# Substitutions in a minibinder against TsaE

The target was the tRNA threonylcarbamoyladenosine biosynthesis protein TsaE.

Target sequence: MELEYHIEDIEVVAKQILDHISSRTILFYGDMGAGKTTLIKSLVKLLGSDDDVSSPTFSIVNEYNIKDKSIYHFDLYRINDEEEALNFGFEDYLYTANWLFIEWPQNAQNLLPEDINTIEILHKSKNSRSLKLSQNIILTQKTRKKQ

Starting binder: NELYRFLKGLTDEELHEDKLAEYRIFKRRVNELKAQGASPEEIEAARREFRRYLRAFFEVRRRRRQ

Computed backbone of the complex, before any changes:
Amino acid sequence: MELEYHIEDIEVVAKQILDHISSRTILFYGDMGAGKTTLIKSLVKLLGSDDDVSSPTFSIVNEYNIKDKSIYHFDLYRINDEEEALNFGFEDYLYTANWLFIEWPQNAQNLLPEDINTIEILHKSKNSRSLKLSQNIILTQKTRKKQ
Amino acid sequence: NELYRFLKGLTDEELHEDKLAEYRIFKRRVNELKAQGASPEEIEAARREFRRYLRAFFEVRRRRRQ
């Protein structure tokens, strides 16, 4: 699925994403400032959480509660070695029935499971984005962290 | 089945150590394959093997938490 959207329409986009995903695991690709966390905020709200959503860049993972499940929101931006992810038990989240939203998934590329959805967000203008949703594709792009 | 039975017999501490050891073996294999000019499919086969390990590992951990 591919679409372009104005940032004000992000809740409509989030609903379309939930209608087209094949599992509860979503990988979010895009440069810093592309709108990954803003989209995650809309997804978390649609799933029924009233928790405040921010990127867990320093804490690595946030948990948001919904009626029957948790939503685990990872930001792997600061992971330098996949062994760091294994040391905090990242794999314990990969095969649960809970929602798993992962920003910067390329930093743990070798640890990612197979049954996933991939969202790639690109800037189009200050207030618009393009989005590509795919299934069972782990992007191997050599995107560097922006300084 | 055989992997699962082996992991099931480990303590929590041994299970964690086994996971790290298996990751290091997997990472060395991927690095060696890349240095040898292995195809993307050969590298992906190594990843699939490690994912099978992680799935068994998760299953042992999940059952202990019930």
């Amino acid at each position: 699925m591919e679409l372009e959207y104005h940032i004000e329409d992000i809740e409509v986009v989030a609903k379309q994403i939930l209608d087209h995903i094949s599992s509860r695991t979503i990988l979010f690709y895009g440069d810093m400032g592309a709108g990954k966390t803003t989209l995650i905020k809309s997804l978390v709200k649609l799933l029924g959480s009233d928790d405040d959503v921010s990127s867990p860049t320093f804490s690595i993972v946030n948990e948001y509660n919904i009626k029957d499940k948790s939503i685990y929101h990872f930001d792997l931006y600061r992971i330098n070695d996949e062994e760091e992810a294994l040391n905090f038990g990242f794999e314990d989240y990969l095969y649960t029935a809970n929602w798993l939203f992962i920003e910067w998934p390329q930093n743990a590329q070798n640890l990612l499971p197979e049954d996933i959805n991939t969202i790639e967000i690109l800037h189009k203008s200050k207030n618009s984005r393009s989005l590509k949703l795919s299934q069972n594709i782990i992007l191997t792009q050599k995107t560097r962290k922006k300084q | 089945n055989e992997l699962y039975r082996f992991l099931k017999g480990l303590t929590d501490e041994e299970l964690h150590e086994d996971k790290l050891a298996e990751y290091r073996i997997f990472k060395r294999r991927v690095n060696e394959l890349k240095a040898q000019g292995a195809s993307p499919e050969e590298i992906e086969a190594a990843r699939r093997e490690f994912r099978r390990y992680l799935r068994a590992f998760f299953e042992v951990r999940r059952r202990r938490r019930q």

All structures were computed, and every gain, loss or preservation of binding was a prediction rather than a measurement.

## 1. Arg55Leu

The first mutant, Arg55Leu in binder helix 3, was predicted to be harmless. Leucine lay against the target's Tyr95 just as arginine had, suggesting that this contact did not need a charge. The starting binder remained the reference, the best design so far.

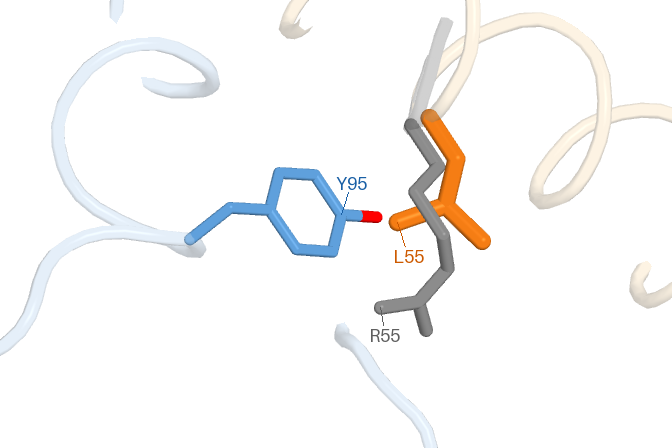
Arg55Leu beside Tyr95, with the old side chain in gray, the new one in orange and the target in blue. The close-ups each come from a single predicted structure, whose polar contacts are dashed; the text follows the consensus of the predictions, so the two can differ.

## 2. Phe57Thr

Phe57Thr, also in helix 3, was predicted to be harmful and was dropped. Phenylalanine had rested on the target's Glu91, whereas the mutant could not be placed reliably on the target. Threonine was probably too small to cover the same surface.

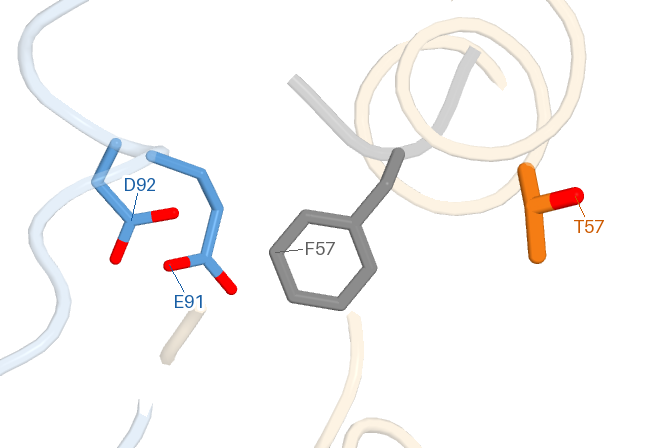
Phe57Thr with target Glu91 and Asp92.

## 3. Leu20Ile, Val30Arg and Arg51Leu

Together, Leu20Ile and Val30Arg in helix 2 and Arg51Leu in helix 3 were predicted to be very helpful, making this mutant the reference. Ile20 kept the contact with target Leu86. Arg30 lay against target Asn110 and hydrogen-bonded to it, where valine had found no stable partner. Leu51 gave up a salt bridge to target Glu114 and only grazed the surface.

Elsewhere, binder His16 gained a hydrogen bond to target Asn87, and binder Arg47 exchanged its bond to Asn110 for bonds to the backbone of target Asn110 and Leu112. The added bonds may have mattered, but no single substitution could be credited.

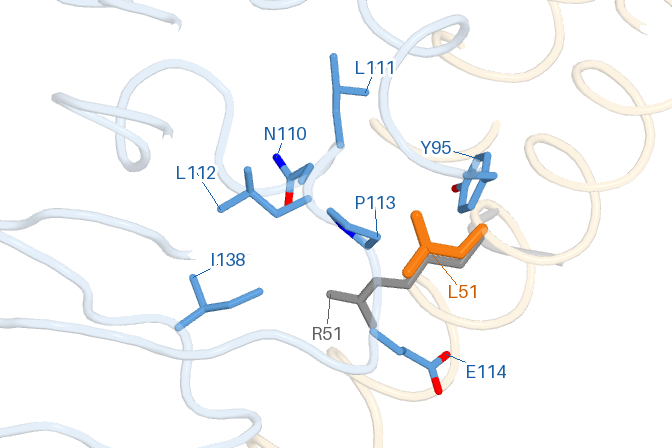
Arg51Leu with target Tyr95, Asn110, Leu111, Leu112 and Glu114.

## 4. Arg24Val and Arg55Lys

Combining Arg24Val in helix 2 with Arg55Lys was predicted to be very harmful, so neither was kept. Lys55 still met target Tyr95, but Val24 scarcely reached target Glu83, with which arginine had formed a salt bridge. Hydrogen bonds from binder His16 to target Asn87 and from binder Arg47 to the target's Asn110 backbone also vanished. The lost charge pair was a plausible, though untested, cause.

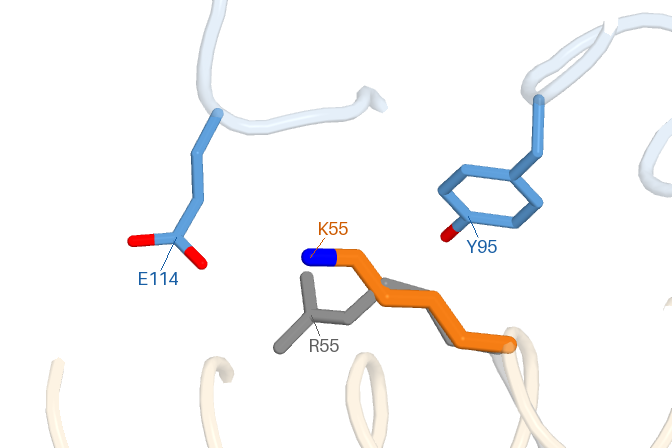
Arg55Lys with target Tyr95 and Glu114.

## 5. Tyr23Trp and Asn31Glu

The helix 2 pair Tyr23Trp and Asn31Glu was predicted to be helpful and entered the reference. Tryptophan lost tyrosine's hydrogen bond to target Glu82 but still covered Glu82, Glu83, Leu86 and Leu111, and also reached Asn110. Position 31 had no lasting target contact in either form, so the larger ring was the likelier contributor.

Binder Ile20 shifted from target Leu86 to Glu83, and binder Leu51 settled onto target Leu111. Binder Arg24 stopped packing against Glu83 but kept its salt bridge, while Arg47 lost its bond to the target's Asn110 backbone.

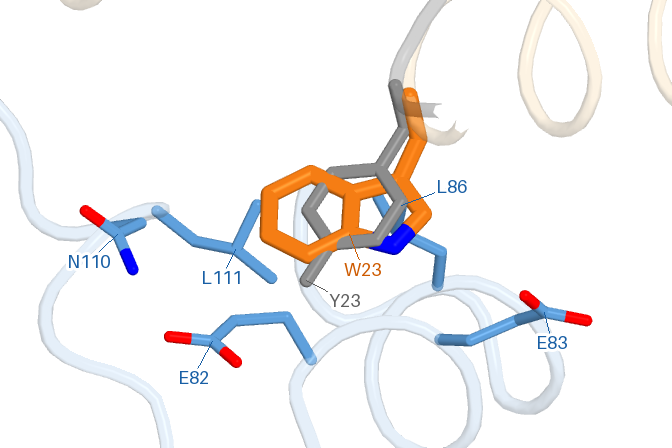
Tyr23Trp with target Glu82, Glu83, Leu86, Asn110 and Leu111.

## 6. Arg48Pro and Phe50Asp

Severe harm was predicted for Arg48Pro with Phe50Asp in helix 3, and both were discarded. Arg48 had formed a salt bridge with target Glu114, and Phe50 had covered target Leu111. The mutant gave no dependable complex. Either substitution could have been responsible, since proline disrupts helices and aspartate is a poor partner for leucine.

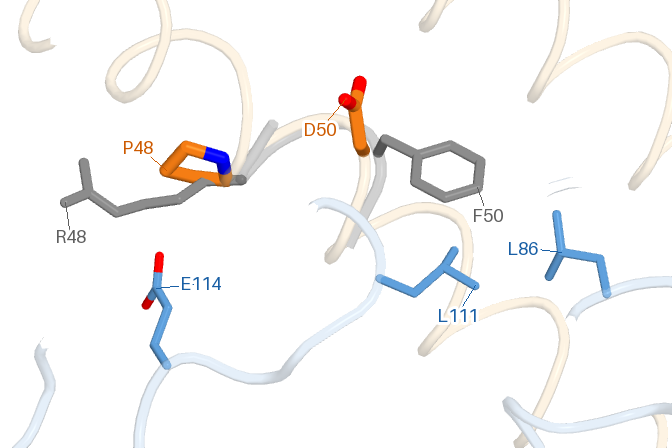
Arg48Pro and Phe50Asp with target Leu86, Leu111 and Glu114.

## 7. Ile43Val and Arg55Leu

Ile43Val in helix 3, paired with Arg55Leu, was predicted to be harmful, and the reference stood. Neither residue at position 43 contacted the target consistently, Leu55 stayed on target Tyr95, and binder Arg61 even gained a salt bridge to target Glu91. The contacts did not explain the decline.

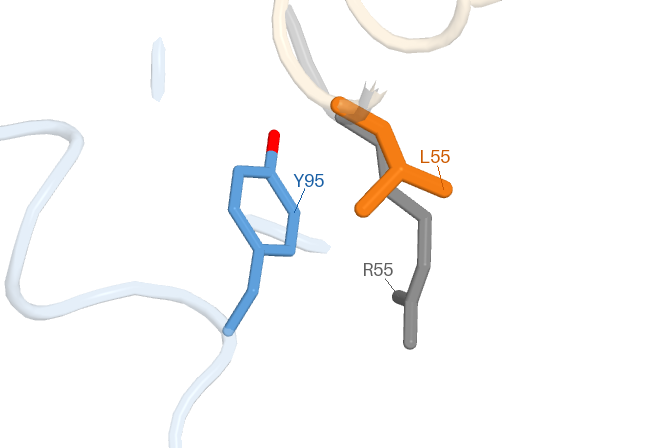
Arg55Leu with target Tyr95.

## 8. Glu44Gln and Arg55Leu

The helix 3 mutant carrying Glu44Gln and Arg55Leu was predicted to be harmful and was set aside. Glu44 had lacked a stable target contact, glutamine merely brushed target Glu114, and Leu55 again met target Tyr95. No lost contact accounted for the result. Arg55Leu had been harmless in the starting binder, but might not have been so in this one.

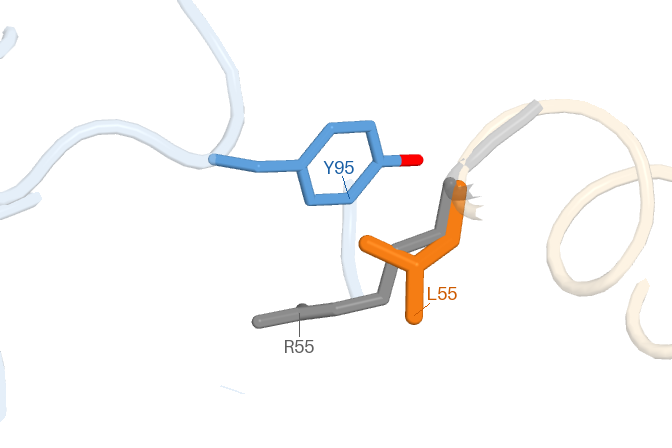
Arg55Leu next to target Tyr95.

## 9. Arg55Leu and Phe58His

With Phe58His, one helical turn away, Arg55Leu gave a mutant predicted to be harmful, and it was not retained. Leu55 preserved the contact with target Tyr95. Phe58 had spanned target Asp92, Tyr95 and Thr96, whereas the smaller, more polar histidine reached only the first two, possibly weakening the packing.

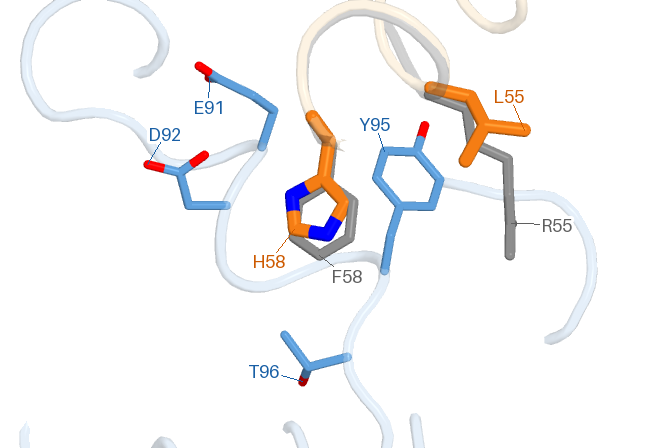
Phe58His and Arg55Leu with target Glu91, Asp92, Tyr95 and Thr96.

## 10. Lys19Asn and Arg55Ser

Lys19Asn in helix 2 and Arg55Ser were jointly predicted to be very harmful and were rejected. Lys19 had lain across target Leu86 and Glu91, hydrogen-bonding to the backbone of the former and forming a salt bridge with the latter. Arg55 had rested on target Tyr95. The mutant's placement was uncertain, perhaps because two short, neutral side chains lacked the necessary reach and charge.

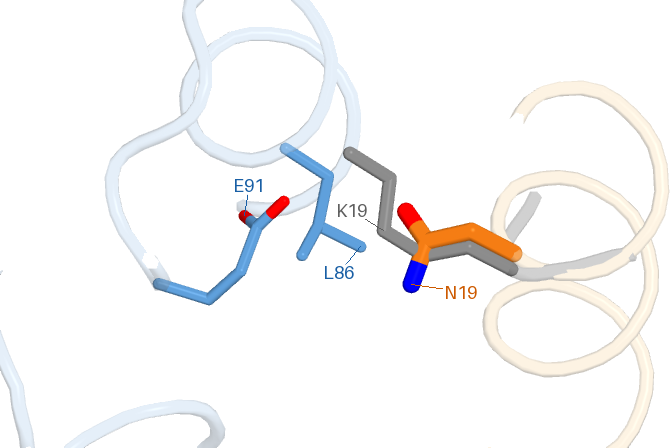
Lys19Asn with target Leu86 and Glu91, the mutant laid onto the earlier design's pose.

## 11. Trp23Tyr, Arg47Leu and Phe58Val

The triple mutant Trp23Tyr, Arg47Leu and Phe58Val was predicted to be highly harmful, leaving the reference unchanged. No trustworthy binding mode emerged. Leucine could not reproduce the hydrogen bond from Arg47, in helix 3, to the target's Leu112 backbone. The other substitutions shrank side chains that had covered the target around Leu111 and Tyr95, respectively. Their separate costs remained unknown.

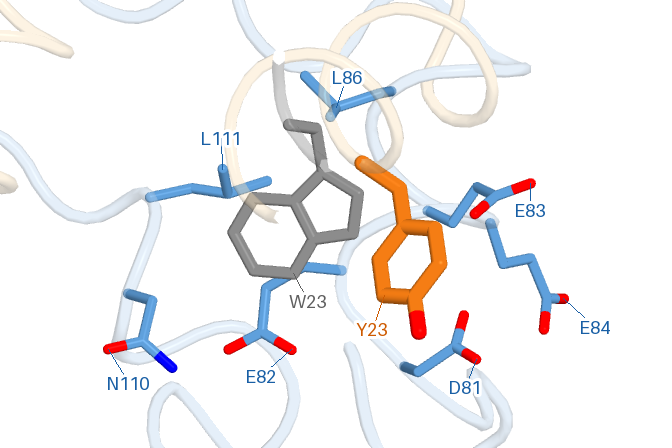
Trp23Tyr with target Glu82, Glu83, Leu86, Asn110 and Leu111, the mutant laid onto the earlier design's pose.

## 12. Phe58His

On its own, Phe58His was predicted to be harmful and was not adopted. Histidine again met target Asp92 and Tyr95 but missed Thr96. Binder Arg48 and Phe50 also lost their packing against target Glu114 and Leu111, respectively. This substitution could therefore have sufficed for the decline in mutant 9.

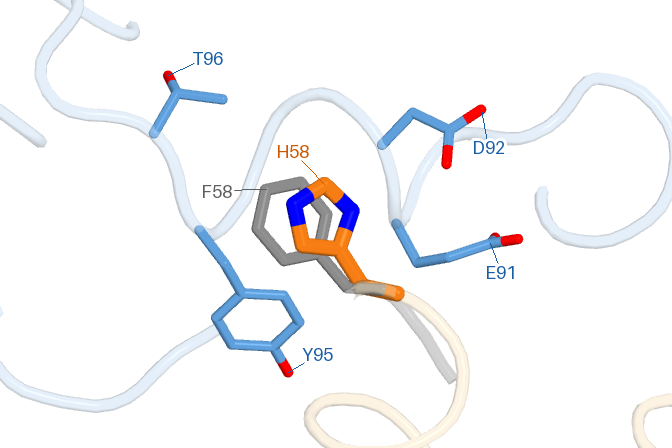
Phe58His with target Glu91, Asp92, Tyr95 and Thr96.

## 13. Phe58Ile

Phe58Ile was predicted to be helpful, and the mutant became the reference. Isoleucine kept target Tyr95 and traded Asp92 and Thr96 for Glu91. One turn along, binder Arg62 gained hydrogen bonds to the backbone of target Asp92, Leu94 and Tyr95.

Contact with Thr96 was thus dispensable, and its loss probably did not explain the histidine result. A nonpolar side chain without a ring may have preserved packing while leaving room for Arg62.

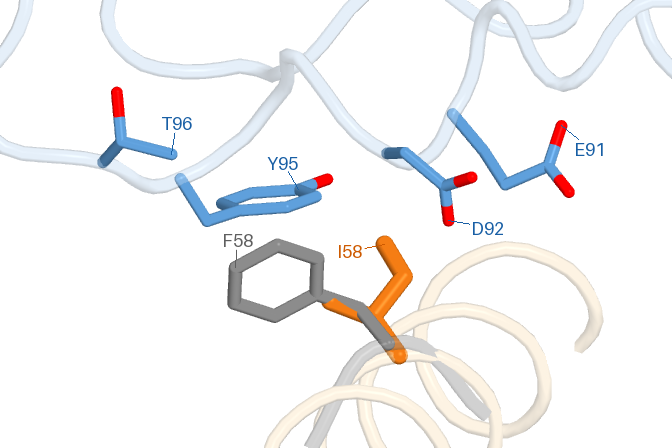
Phe58Ile with target Glu91, Asp92, Tyr95 and Thr96.

## 14. Trp23Asn and Arg65Tyr

Great harm was predicted for Trp23Asn combined with Arg65Tyr, at the end of helix 3, and neither was carried forward. The mutant had no convincing position on the target. Asparagine presumably could not replace tryptophan's broad coverage around target Leu86 and Leu111, and tyrosine lacked the charge for arginine's salt bridge to target Asp92.

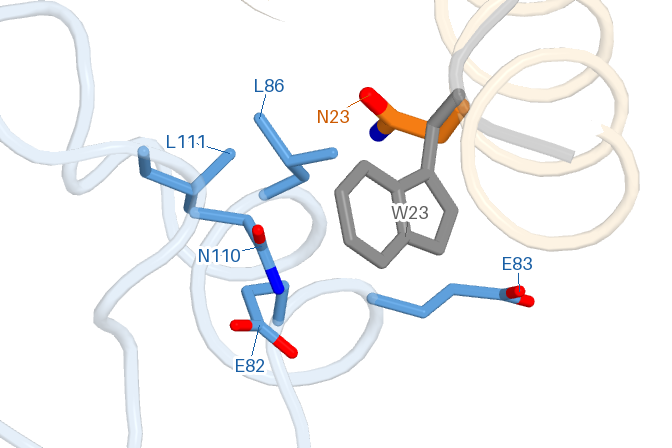
Trp23Asn with target Glu82, Glu83, Leu86, Asn110 and Leu111, the mutant laid onto the earlier design's pose.

## 15. Lys19Arg and Leu51Ile

Lys19Arg with Leu51Ile was predicted to be very harmful, and the reference was retained. Arg19 reproduced lysine's interactions with target Leu86 and Glu91, Ile51 stayed on target Leu111, and binder Ile20 regained Leu86. These contacts offered no explanation for so large a loss from two conservative substitutions.

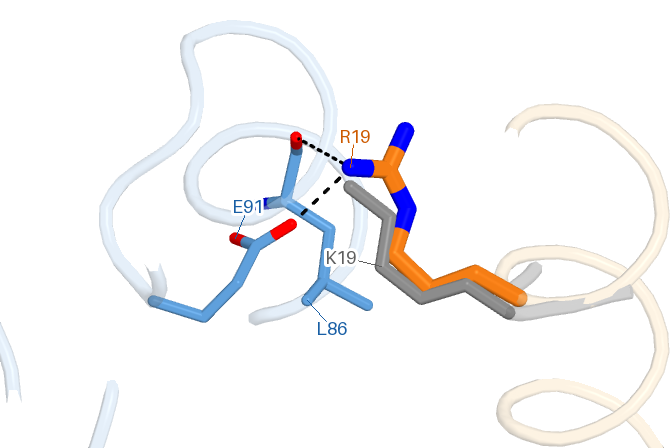
Lys19Arg with target Leu86 and Glu91.

## 16. Arg65Lys

Arg65Lys was predicted to be harmless but brought no gain, so arginine stayed. Lysine only skimmed target Asp92, where arginine had formed a salt bridge. That bridge appeared dispensable, perhaps because binder Arg61 also paired with Asp92 in the reference.

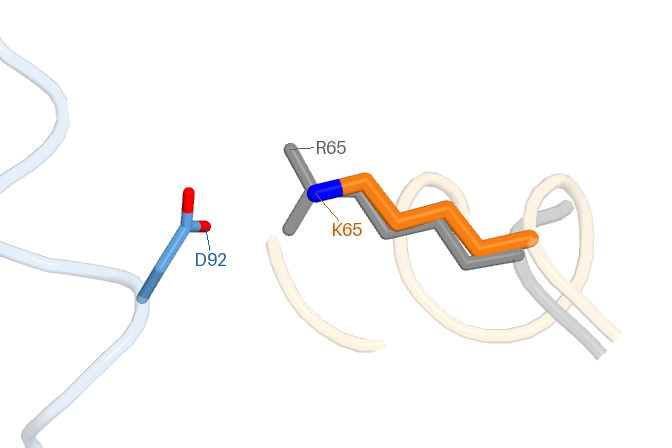
Arg65Lys with target Asp92.

## The best design and what the predictions favored

Mutant 13 was the best overall, carrying Leu20Ile, Tyr23Trp, Val30Arg, Asn31Glu, Arg51Leu and Phe58Ile. It was predicted to bind far better than the starting design, through a confidently modelled interface.

Final binder: NELYRFLKGLTDEELHEDKIAEWRIFKRRREELKAQGASPEEIEAARREFLRYLRAFIEVRRRRRQ

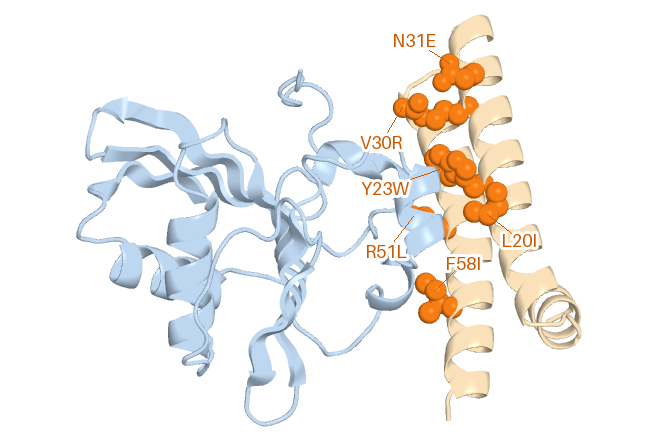
The whole final complex, with the target in pale blue, the binder in pale orange and the side chains that differ from the start as orange spheres.

The predictions favored a binder that covered the target's nonpolar surface and met its acidic residues with long, basic side chains. Binder Trp23 spanned target Leu86 and Leu111, with Phe50 and Leu51 also on Leu111. Binder Leu54, Phe57 and Ile58 lay against target Glu91, and Ile58 also met Tyr95.

Around this packing, binder Lys19, Arg24, Arg48 and Arg61 paired with target Glu91, Glu83, Glu114 and Asp92, respectively. Binder Arg30 hydrogen-bonded to target Asn110, while Arg47 and Arg62 bonded to the target's backbone. Many of these residues were changed only in combination, or never, so their individual importance was inferred. Binder positions 55 and 65 each tolerated a single substitution.

The predictions disfavored threonine at binder position 57 and histidine at 58. They also went against combinations that put small polar residues at 23 or 50, proline at 48, or short neutral residues at 19, 24 or 47. Even conservative substitutions that preserved the contacts could carry a large predicted cost.